# Fitting a nanobody to a helical face of a DUF2007 protein

A helical surface that mixes nonpolar side chains with glutamates poses an awkward chemical problem: a binder has to cover the greasy parts without leaving the charges beside them short of water or partners. Here the surface belongs to a DUF2007 domain-containing protein from Cyanobacteriota, and the binder is a 120-residue nanobody. All structures and binding effects described here are computed, not measured.

Target sequence: MSWITLRTTAMRWEAELMEQVLAAHGIPARIVDLGLTSYMGMGSPAALQVQSAHQWAARLLLSPIEEELESAD

Starting nanobody: QVQLQESGGGLVQAGGSLRLSCAASGSTSSIVLMGWYRQAPGKQRELVAHSTRRNRAIYADSVKGRFTISRDNAKNTVYLQMNSLKPEDTAVYYCNAGAPSSSGRGAQYWGQGTQVTVSS

In silico complex, binder last:
């Protein structure tokens, strides 16, 4: 079993929402803080990770949120 | 900035129904996600439901089939219809809204919470 990065987000709260969706469906996830951008007030980038065995189930569950975050551009 | 105001909480008997409302005001055009979390005493805050601008709903397994989230974009308001309520649904329910970072000012907003108490 290995942790994989499912996606990155510009703000940590985006990853936290996705983590909560996965937790609500029994999929373990973790968040890795990606760096200095939040230190300078530009956001709080994060990586959302799941174990590889859950990759496709996680992507399916998250697709409505991902569509909205991407389309907000 | 965005302010969120919840309403509709209260005391209800098991098997009963409540409808929560959350109205957003302020700089609301950037809000993409709106939804509900809850926190019971001694427990972590947990997701109940989220809705996108396109009314795509995501529910926790514990409420699926009993709760319905809906969103009125014209009123910047999200609703949670809670049916077949159980004592374990007792919690403070918090409205949550998110504006993605792609708007240049990504932020998450929380309401002050509304108490829902389900008696047996």
């Amino acid at each position: 079993m290995s942790w994989i990065t499912l996606r990155t987000t510009a703000m940590r709260w985006e990853a936290e929402l996705m983590e909560q969706v996965l937790a609500a469906h029994g999929i373990p996830a973790r968040i890795v803080d990606l760096g200095l951008t939040s230190y300078m007030g530009m956001g709080s980038p994060a990586a959302l990770q799941v174990q590889s065995a859950h990759q496709w189930a996680a992507r399916l569950l998250l697709s409505p949120i991902e569509e909205e975050l991407e389309s907000a551009d | 900035q965005v302010q969120l105001q919840e309403s509709g909480g209260g005391l209800v008997q098991a098997g009963g129904s409540l409808r929560l409302s959350c109205a957003a005001s302020g700089s609301t055009s950037s809000i993409v996600l709106m939804g509900w979390y809850r926190q019971a005493p001694g427990k972590q805050r947990e997701l109940v439901a989220h809705s996108t601008r396109r009314n795509r709903a995501i529910y926790a397994d514990s409420v699926k089939g009993r709760f319905t989230i809906s969103r009125d974009n014209a009123k910047n308001t999200v609703y949670l219809q809670m049916n077949s309520l159980k004592p374990e649904d007792t919690a403070v329910y918090y409205c949550n809204a998110g504006a993605p970072s792609s708007s240049g000012r990504g932020a998450q907003y929380w309401g002050q919470g509304t108490q829902v108490t389900v008696s047996s």

Numbering runs sequentially along each chain, with no antibody scheme. Initially, the binder's L33 and H50 rest on target L17, while its framework Y37 and L47 meet target Q20. In CDR2, I58 covers target V21, P64 and I65, and R54 and R56 form salt bridges with target E68 and E67, respectively. CDR3 reaches target M11, W13 and A72. Each mutant is compared with its parent, the best design so far.

## G to F at position 98, P to V at 100, G to L at 106

The sequence containing these mutations is predicted to bind far more tightly. Both CDR3 glycines only graze the target, whereas F98 lies against target L17 and Q20, and L106 against W13, E16 and L17. Position 100 moves from target A72 to W13, and the pose shifts, bringing binder V32 onto W13 too. Burying this nonpolar patch probably drives the gain, though no single mutation can be credited. This mutant becomes the parent.

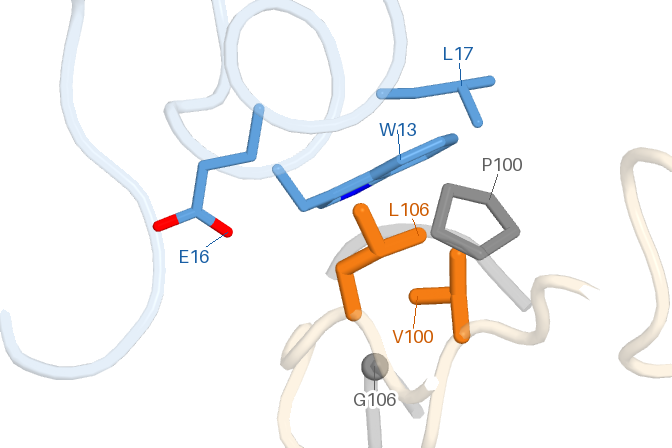
G to L at 106 and P to V at 100 by target W13, E16 and L17, with the old binder superposed on the new pose (old side chains gray, new orange, target blue). Throughout, dashed lines are the polar contacts of just the one model drawn; the description keeps to bonds found in a majority of the models.

## I to K at position 58, R to Y at 105, L to F at 106

Introduced into the parent, these mutations produce a large predicted loss in binding. No reliable pose emerges, so only the old contacts can guide us. Binder I58 sits on target H25, P64 and I65, where lysine might bury a charge. Phenylalanine may fit the L106 site poorly, while binder R105 has no stable contact to lose.

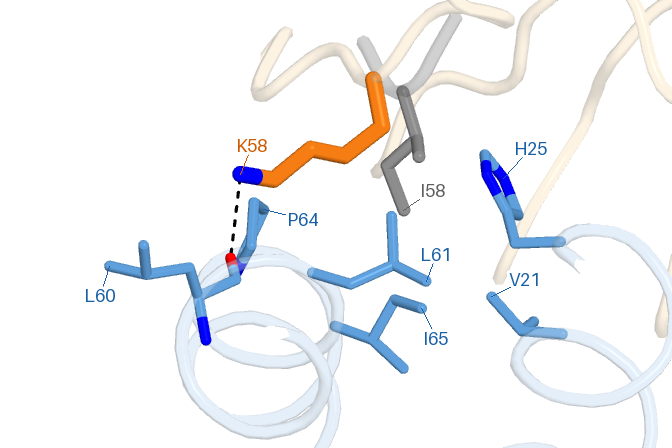
I to K at 58, with target H25, P64 and I65.

## V to I at position 32, L to M at 33, L to P at 106

The modelled complex is likely far looser than the parent's, and its geometry is uncertain. Binder V32 on target W13, and L33 on target L17 and I65, receive conservative replacements. Proline is the more obvious suspect, since it shortens the reach of 106 and restricts the backbone, but its effect is not isolated.

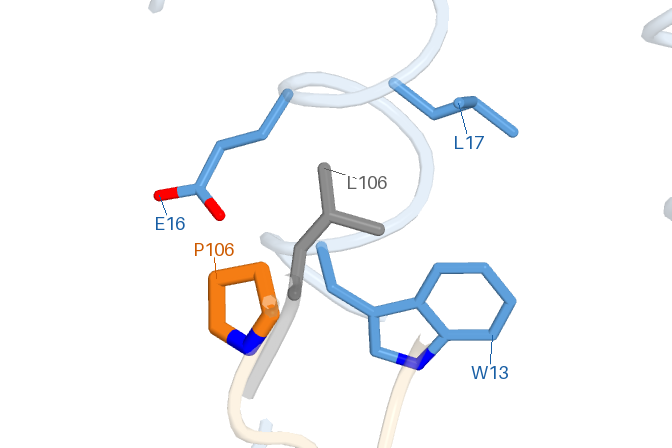
L to P at 106, overlaid on the parent's pose, with target W13, E16 and L17.

## T to K at position 52, R to L at 56, I to Y at 58

With these on the binder, predicted binding is sharply down, and no placement is convincing. All three parent residues touch target P64. Leucine cannot keep the salt bridge from 56 to target E67, and the larger lysine and tyrosine may crowd the helix.

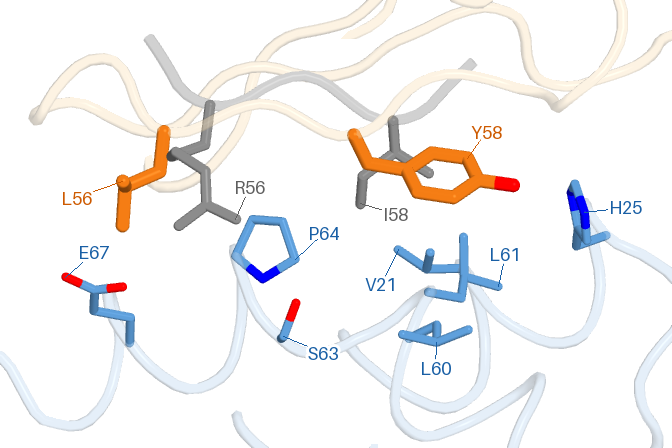
I to Y at 58 and R to L at 56, with target H25, P64 and E67.

## H to M at position 50, V to Y at 100, S to W at 103

This set greatly weakens predicted affinity. Binder 100 leaves target W13 for A72, binder 50 trades packing on V21 for a brush with L17, and 103 still finds no steady partner. In the shifted pose, binder V32 and L33 abandon target W13 and L17 for E68, suggesting that the cost lies in uncovering the nonpolar patch.

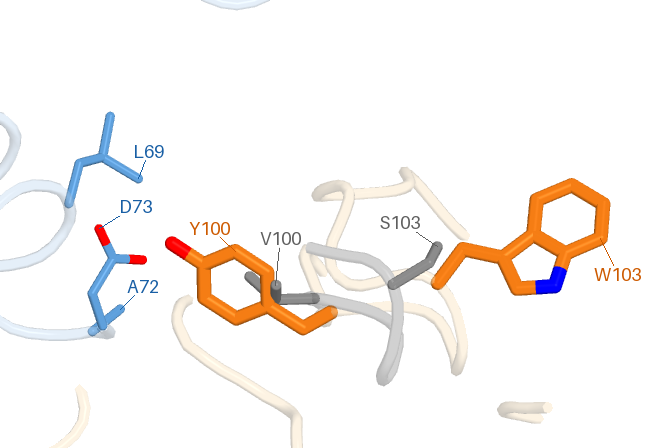
V to Y at 100 and S to W at 103, old binder superposed on the new pose, with target L69, A72 and D73.

## R to T at position 54, A to R at 57, L to H at 106

When these are introduced, the computed complex is much weaker and lacks a dependable pose. Threonine cannot make the parent's salt bridge from 54 to target E67, arginine adds bulk where alanine skims target P64, and histidine brings polarity to the leucine's seat on target W13 and L17. Any of these could contribute.

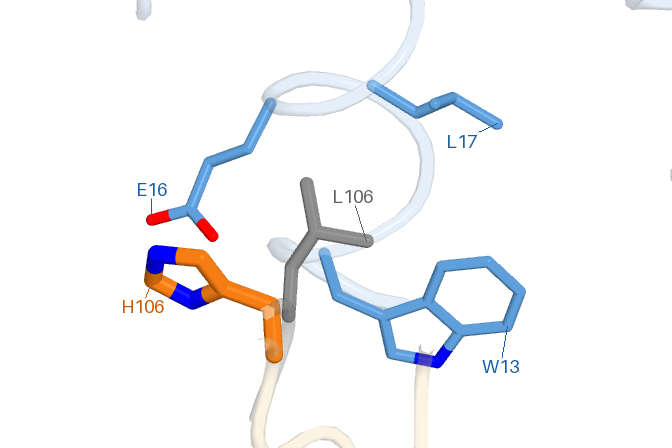
L to H at 106, overlaid on the parent's pose, with target W13, E16 and L17.

## R to D at position 54, S to H at 103, L to M at 106

This sequence is predicted to bind far more loosely, with no trustworthy structure. Aspartate at 54 would put a negative charge where arginine pairs with target E67, a plausible penalty. Methionine keeps 106 nonpolar but changes its shape, and binder S103 has no lasting contact.

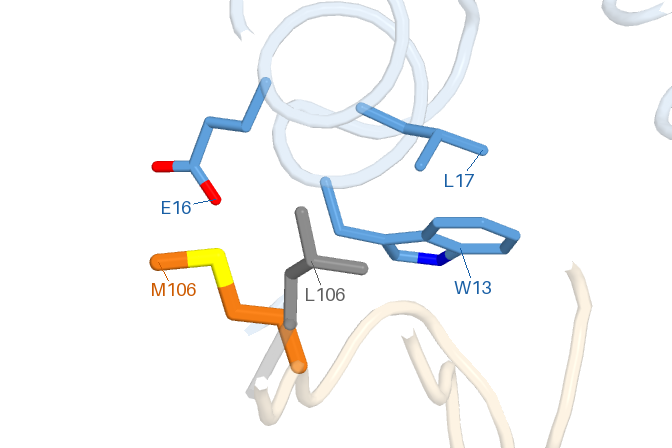
L to M at 106, overlaid on the parent's pose, with target W13, E16 and L17.

## V to N at position 32, V to F at 100, S to F at 103

In the parent, these mutations produce a large loss in computed binding and leave the pose unresolved. Both binder valines lean on target W13. Making one polar and the other bulky may spoil the fit around its indole ring; the effect of 103 is unknown.

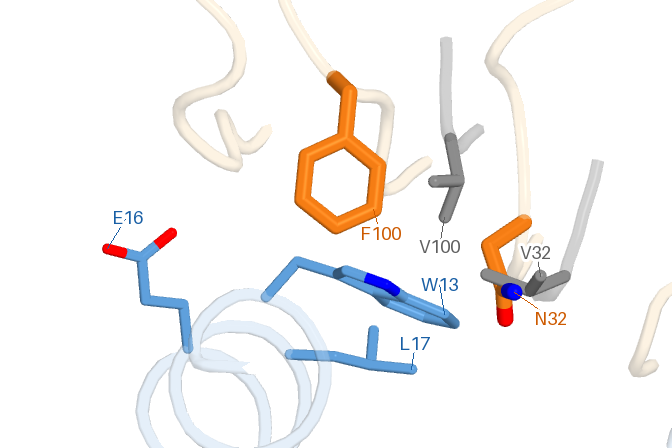
V to N at 32 and V to F at 100, with target W13, E16 and L17.

## R to L at position 54, F to L at 98, G to W at 104

The complex is expected to be far looser than the parent's and cannot be placed reliably. Binder 54 loses the charge that pairs with target E67, and 98 loses the ring covering target L17 and Q20. Tryptophan may also be too large where binder G104 skirts target W13.

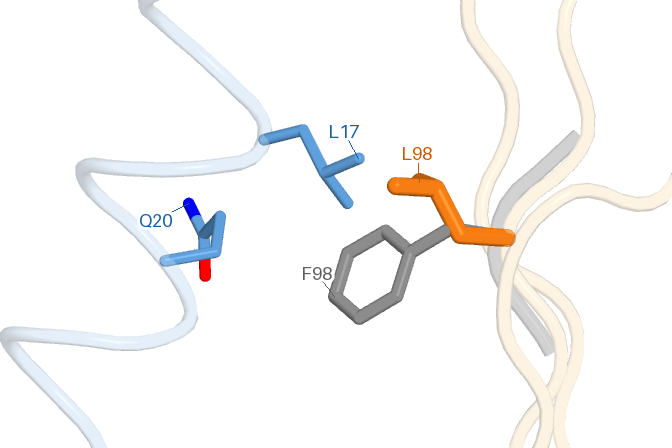
F to L at 98, overlaid on the parent's pose, with target L17 and Q20.

## L to D at position 33, R to K at 53, L to W at 106

Predicted binding falls steeply with these on the binder, and no clear pose results. Aspartate seems ill suited to replace a leucine lying on target L17 and I65. Lysine keeps the charge with which binder R53 engages target E68, while tryptophan may overfill the space at 106.

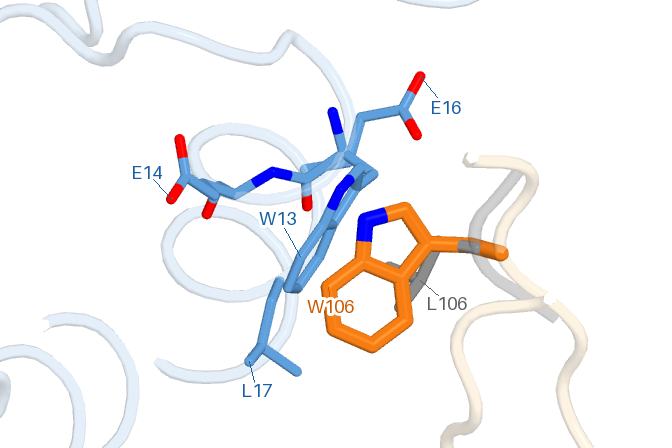
L to W at 106, overlaid on the parent's pose, with target W13, E14, E16 and L17.

## N to Q at position 55, I to L at 58, Q to R at 108

This combination improves predicted affinity. Binder Q108 hardly reaches target Q20, but the longer arginine hydrogen-bonds to it. L58 keeps target P64 and I65 while releasing H25, and 55 remains without a steady contact. Binder R54 adds a backbone hydrogen bond to target E68, although H50 eases off target V21. The new hydrogen bonds may explain the gain, and all three mutations pass into the new parent.

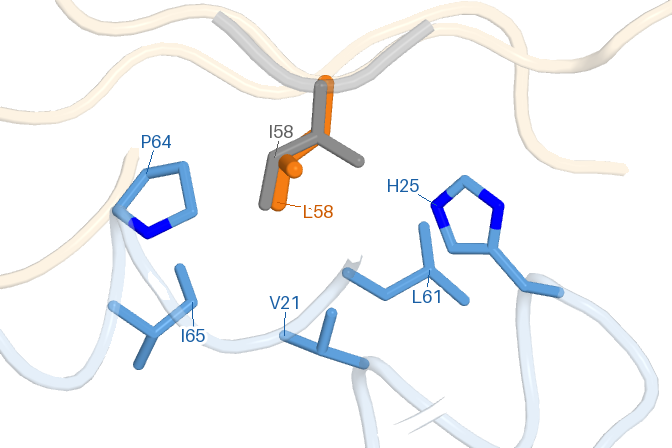
I to L at 58, with target H25, P64 and I65.

## R to T at position 54, R to L at 56, Y to S at 59

When these are introduced, the modelled complex is much weaker. Binder T54 and T52 hydrogen-bond to target E68, L56 still rests on target P64, and 59 stays marginal at target H25. Both salt bridges to target E67 are gone, however, and neutral contacts apparently cannot replace them.

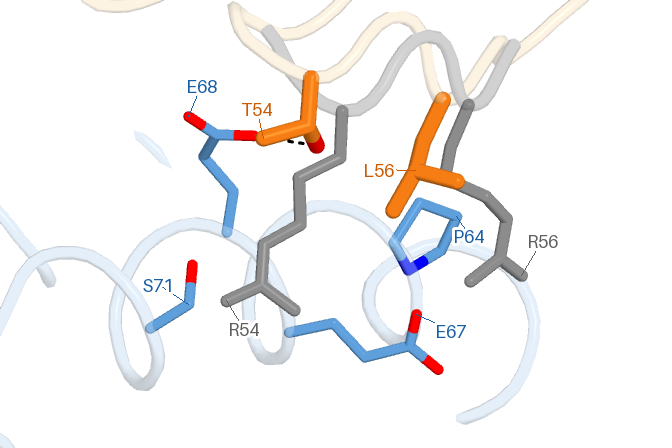
R to T at 54 and R to L at 56, with target P64, E67 and E68.

## R to Y at position 54, R to K at 56, G to N at 104

The sequence with these mutations is predicted to bind more loosely. Binder Y54 reaches target S71 and hydrogen-bonds to D73, and N104 settles against target M11 and W13. Yet only K56 now forms a salt bridge with target E67, and binder T52 slips off P64. Keeping one bridge may be why this loss is milder than the previous mutant's.

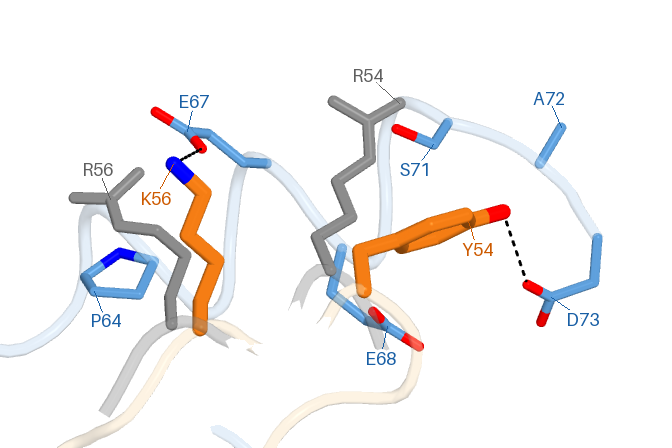
R to Y at 54 and R to K at 56, with target E67, E68, S71 and D73.

## L to A at position 33, S to M at 103, G to F at 104

Placed in the parent, these produce a large predicted loss, without a credible pose. Alanine is probably too short to span target L17 and I65 as leucine does, and phenylalanine at 104 may distort CDR3 near target W13.

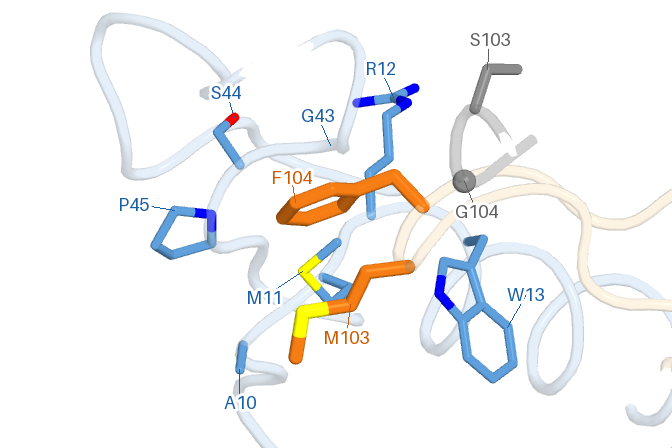
G to F at 104 and S to M at 103, overlaid on the parent's pose, with target M11, R12 and W13.

## V to L at position 32, L to Q at 58, L to R at 106

The computed complex is likely far looser than the parent's. The pose shifts, binder 32 leaves target W13 for E68, and Q58 loses target I65 while hydrogen-bonding to the L61 backbone. R106 gains a salt bridge to target E14, but gives up E16 and L17 and approaches the target's like-charged R7. The new polar contacts seem poor payment for the lost packing.

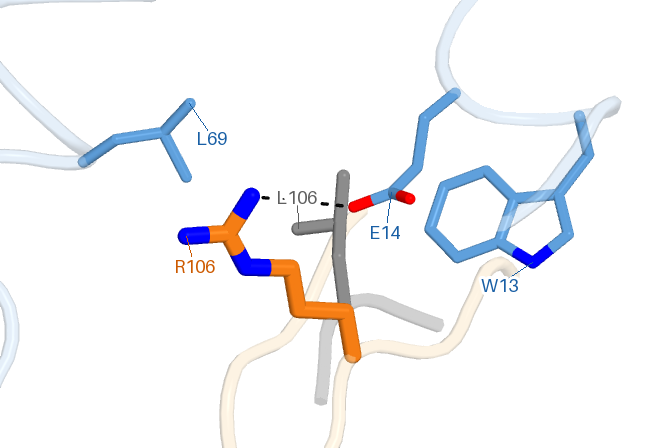
L to R at 106, old binder superposed on the new pose, with target W13, E14 and L69.

## V to M at position 32, R to Y at 56, Y to S at 59

With this trio on the binder, predicted binding is down. M32 retains target W13, and 59 still only brushes target H25. Y56 keeps target P64 but loses the E67 salt bridge, a likely cost. Binder T52 and L58 also lift off P64, and L33 off target I65.

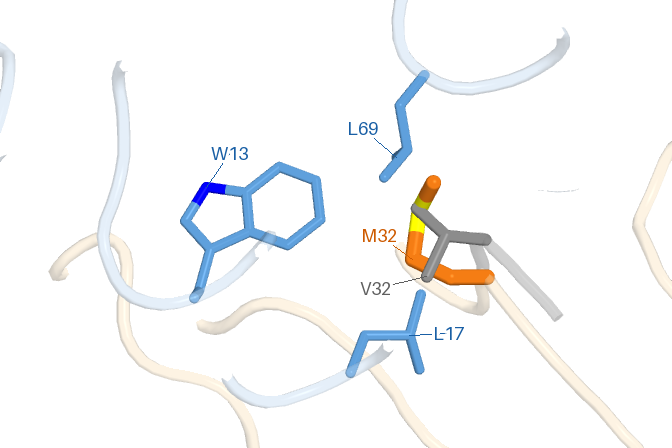
V to M at 32, with target W13, L17 and L69.

## L to N at position 33, Y to F at 59, S to G at 103

These mutations greatly weaken predicted affinity. Binder N33 touches target L17 but no longer I65, while contacts at 59 and 103 hardly change. An amide in this greasy spot is a plausible cause. Binder G104 gains a backbone hydrogen bond with target W13, but R105 nears target R12, which may add repulsion.

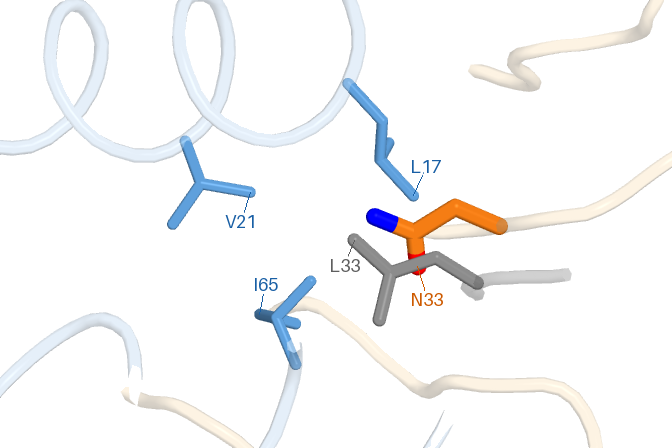
L to N at 33, with target L17, V21 and I65.

## L to V at position 33, H to M at 50, S to L at 103

When these are introduced, the predicted complex is much weaker. Binder M50 gains packing on target V21 and 103 stays unengaged, but V33 holds only target L17, losing I65. Binder T52 also leaves target P64, and R53 loses its backbone hydrogen bond to target E68. Since valine is nonpolar, reach may matter at 33 as well as hydrophobicity.

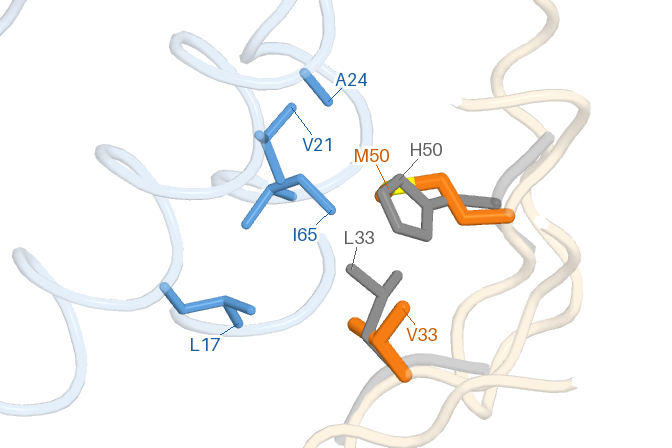
L to V at 33 and H to M at 50, with target L17, V21, A24 and I65.

## The resulting design and what the target asks for

The best design combines G to F at position 98, P to V at 100 and G to L at 106 with N to Q at 55, I to L at 58 and Q to R at 108. It is predicted to bind far better than the start, through a confidently modelled interface.

Final sequence: QVQLQESGGGLVQAGGSLRLSCAASGSTSSIVLMGWYRQAPGKQRELVAHSTRRQRALYADSVKGRFTISRDNAKNTVYLQMNSLKPEDTAVYYCNAFAVSSSGRLARYWGQGTQVTVSS

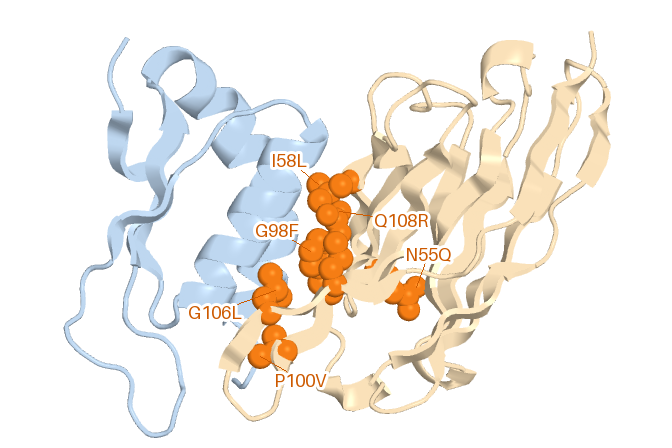
The whole final complex, with the target pale blue, the binder pale orange and side chains that differ from the start as orange spheres.

Because mutations always arrive in threes, preferences at single positions are inferences. The predictions favor a fitted nonpolar cover over target W13 and L17: compact valines at binder 32 and 100, an aromatic ring at 98 and leucine at 106. They also favor leucine at 33, long enough to link target L17 and I65, and a branched aliphatic residue at 58 on target P64 and I65.

Around this core, they favor binder arginines: 54 and 56 against target E67, 53 against E68, and 108 donating a hydrogen bond to Q20. They argue against polar or charged residues in the nonpolar cover, a shorter side chain at 33, extra bulk at 100, 104 or 106, and removal of the positive charges facing target E67.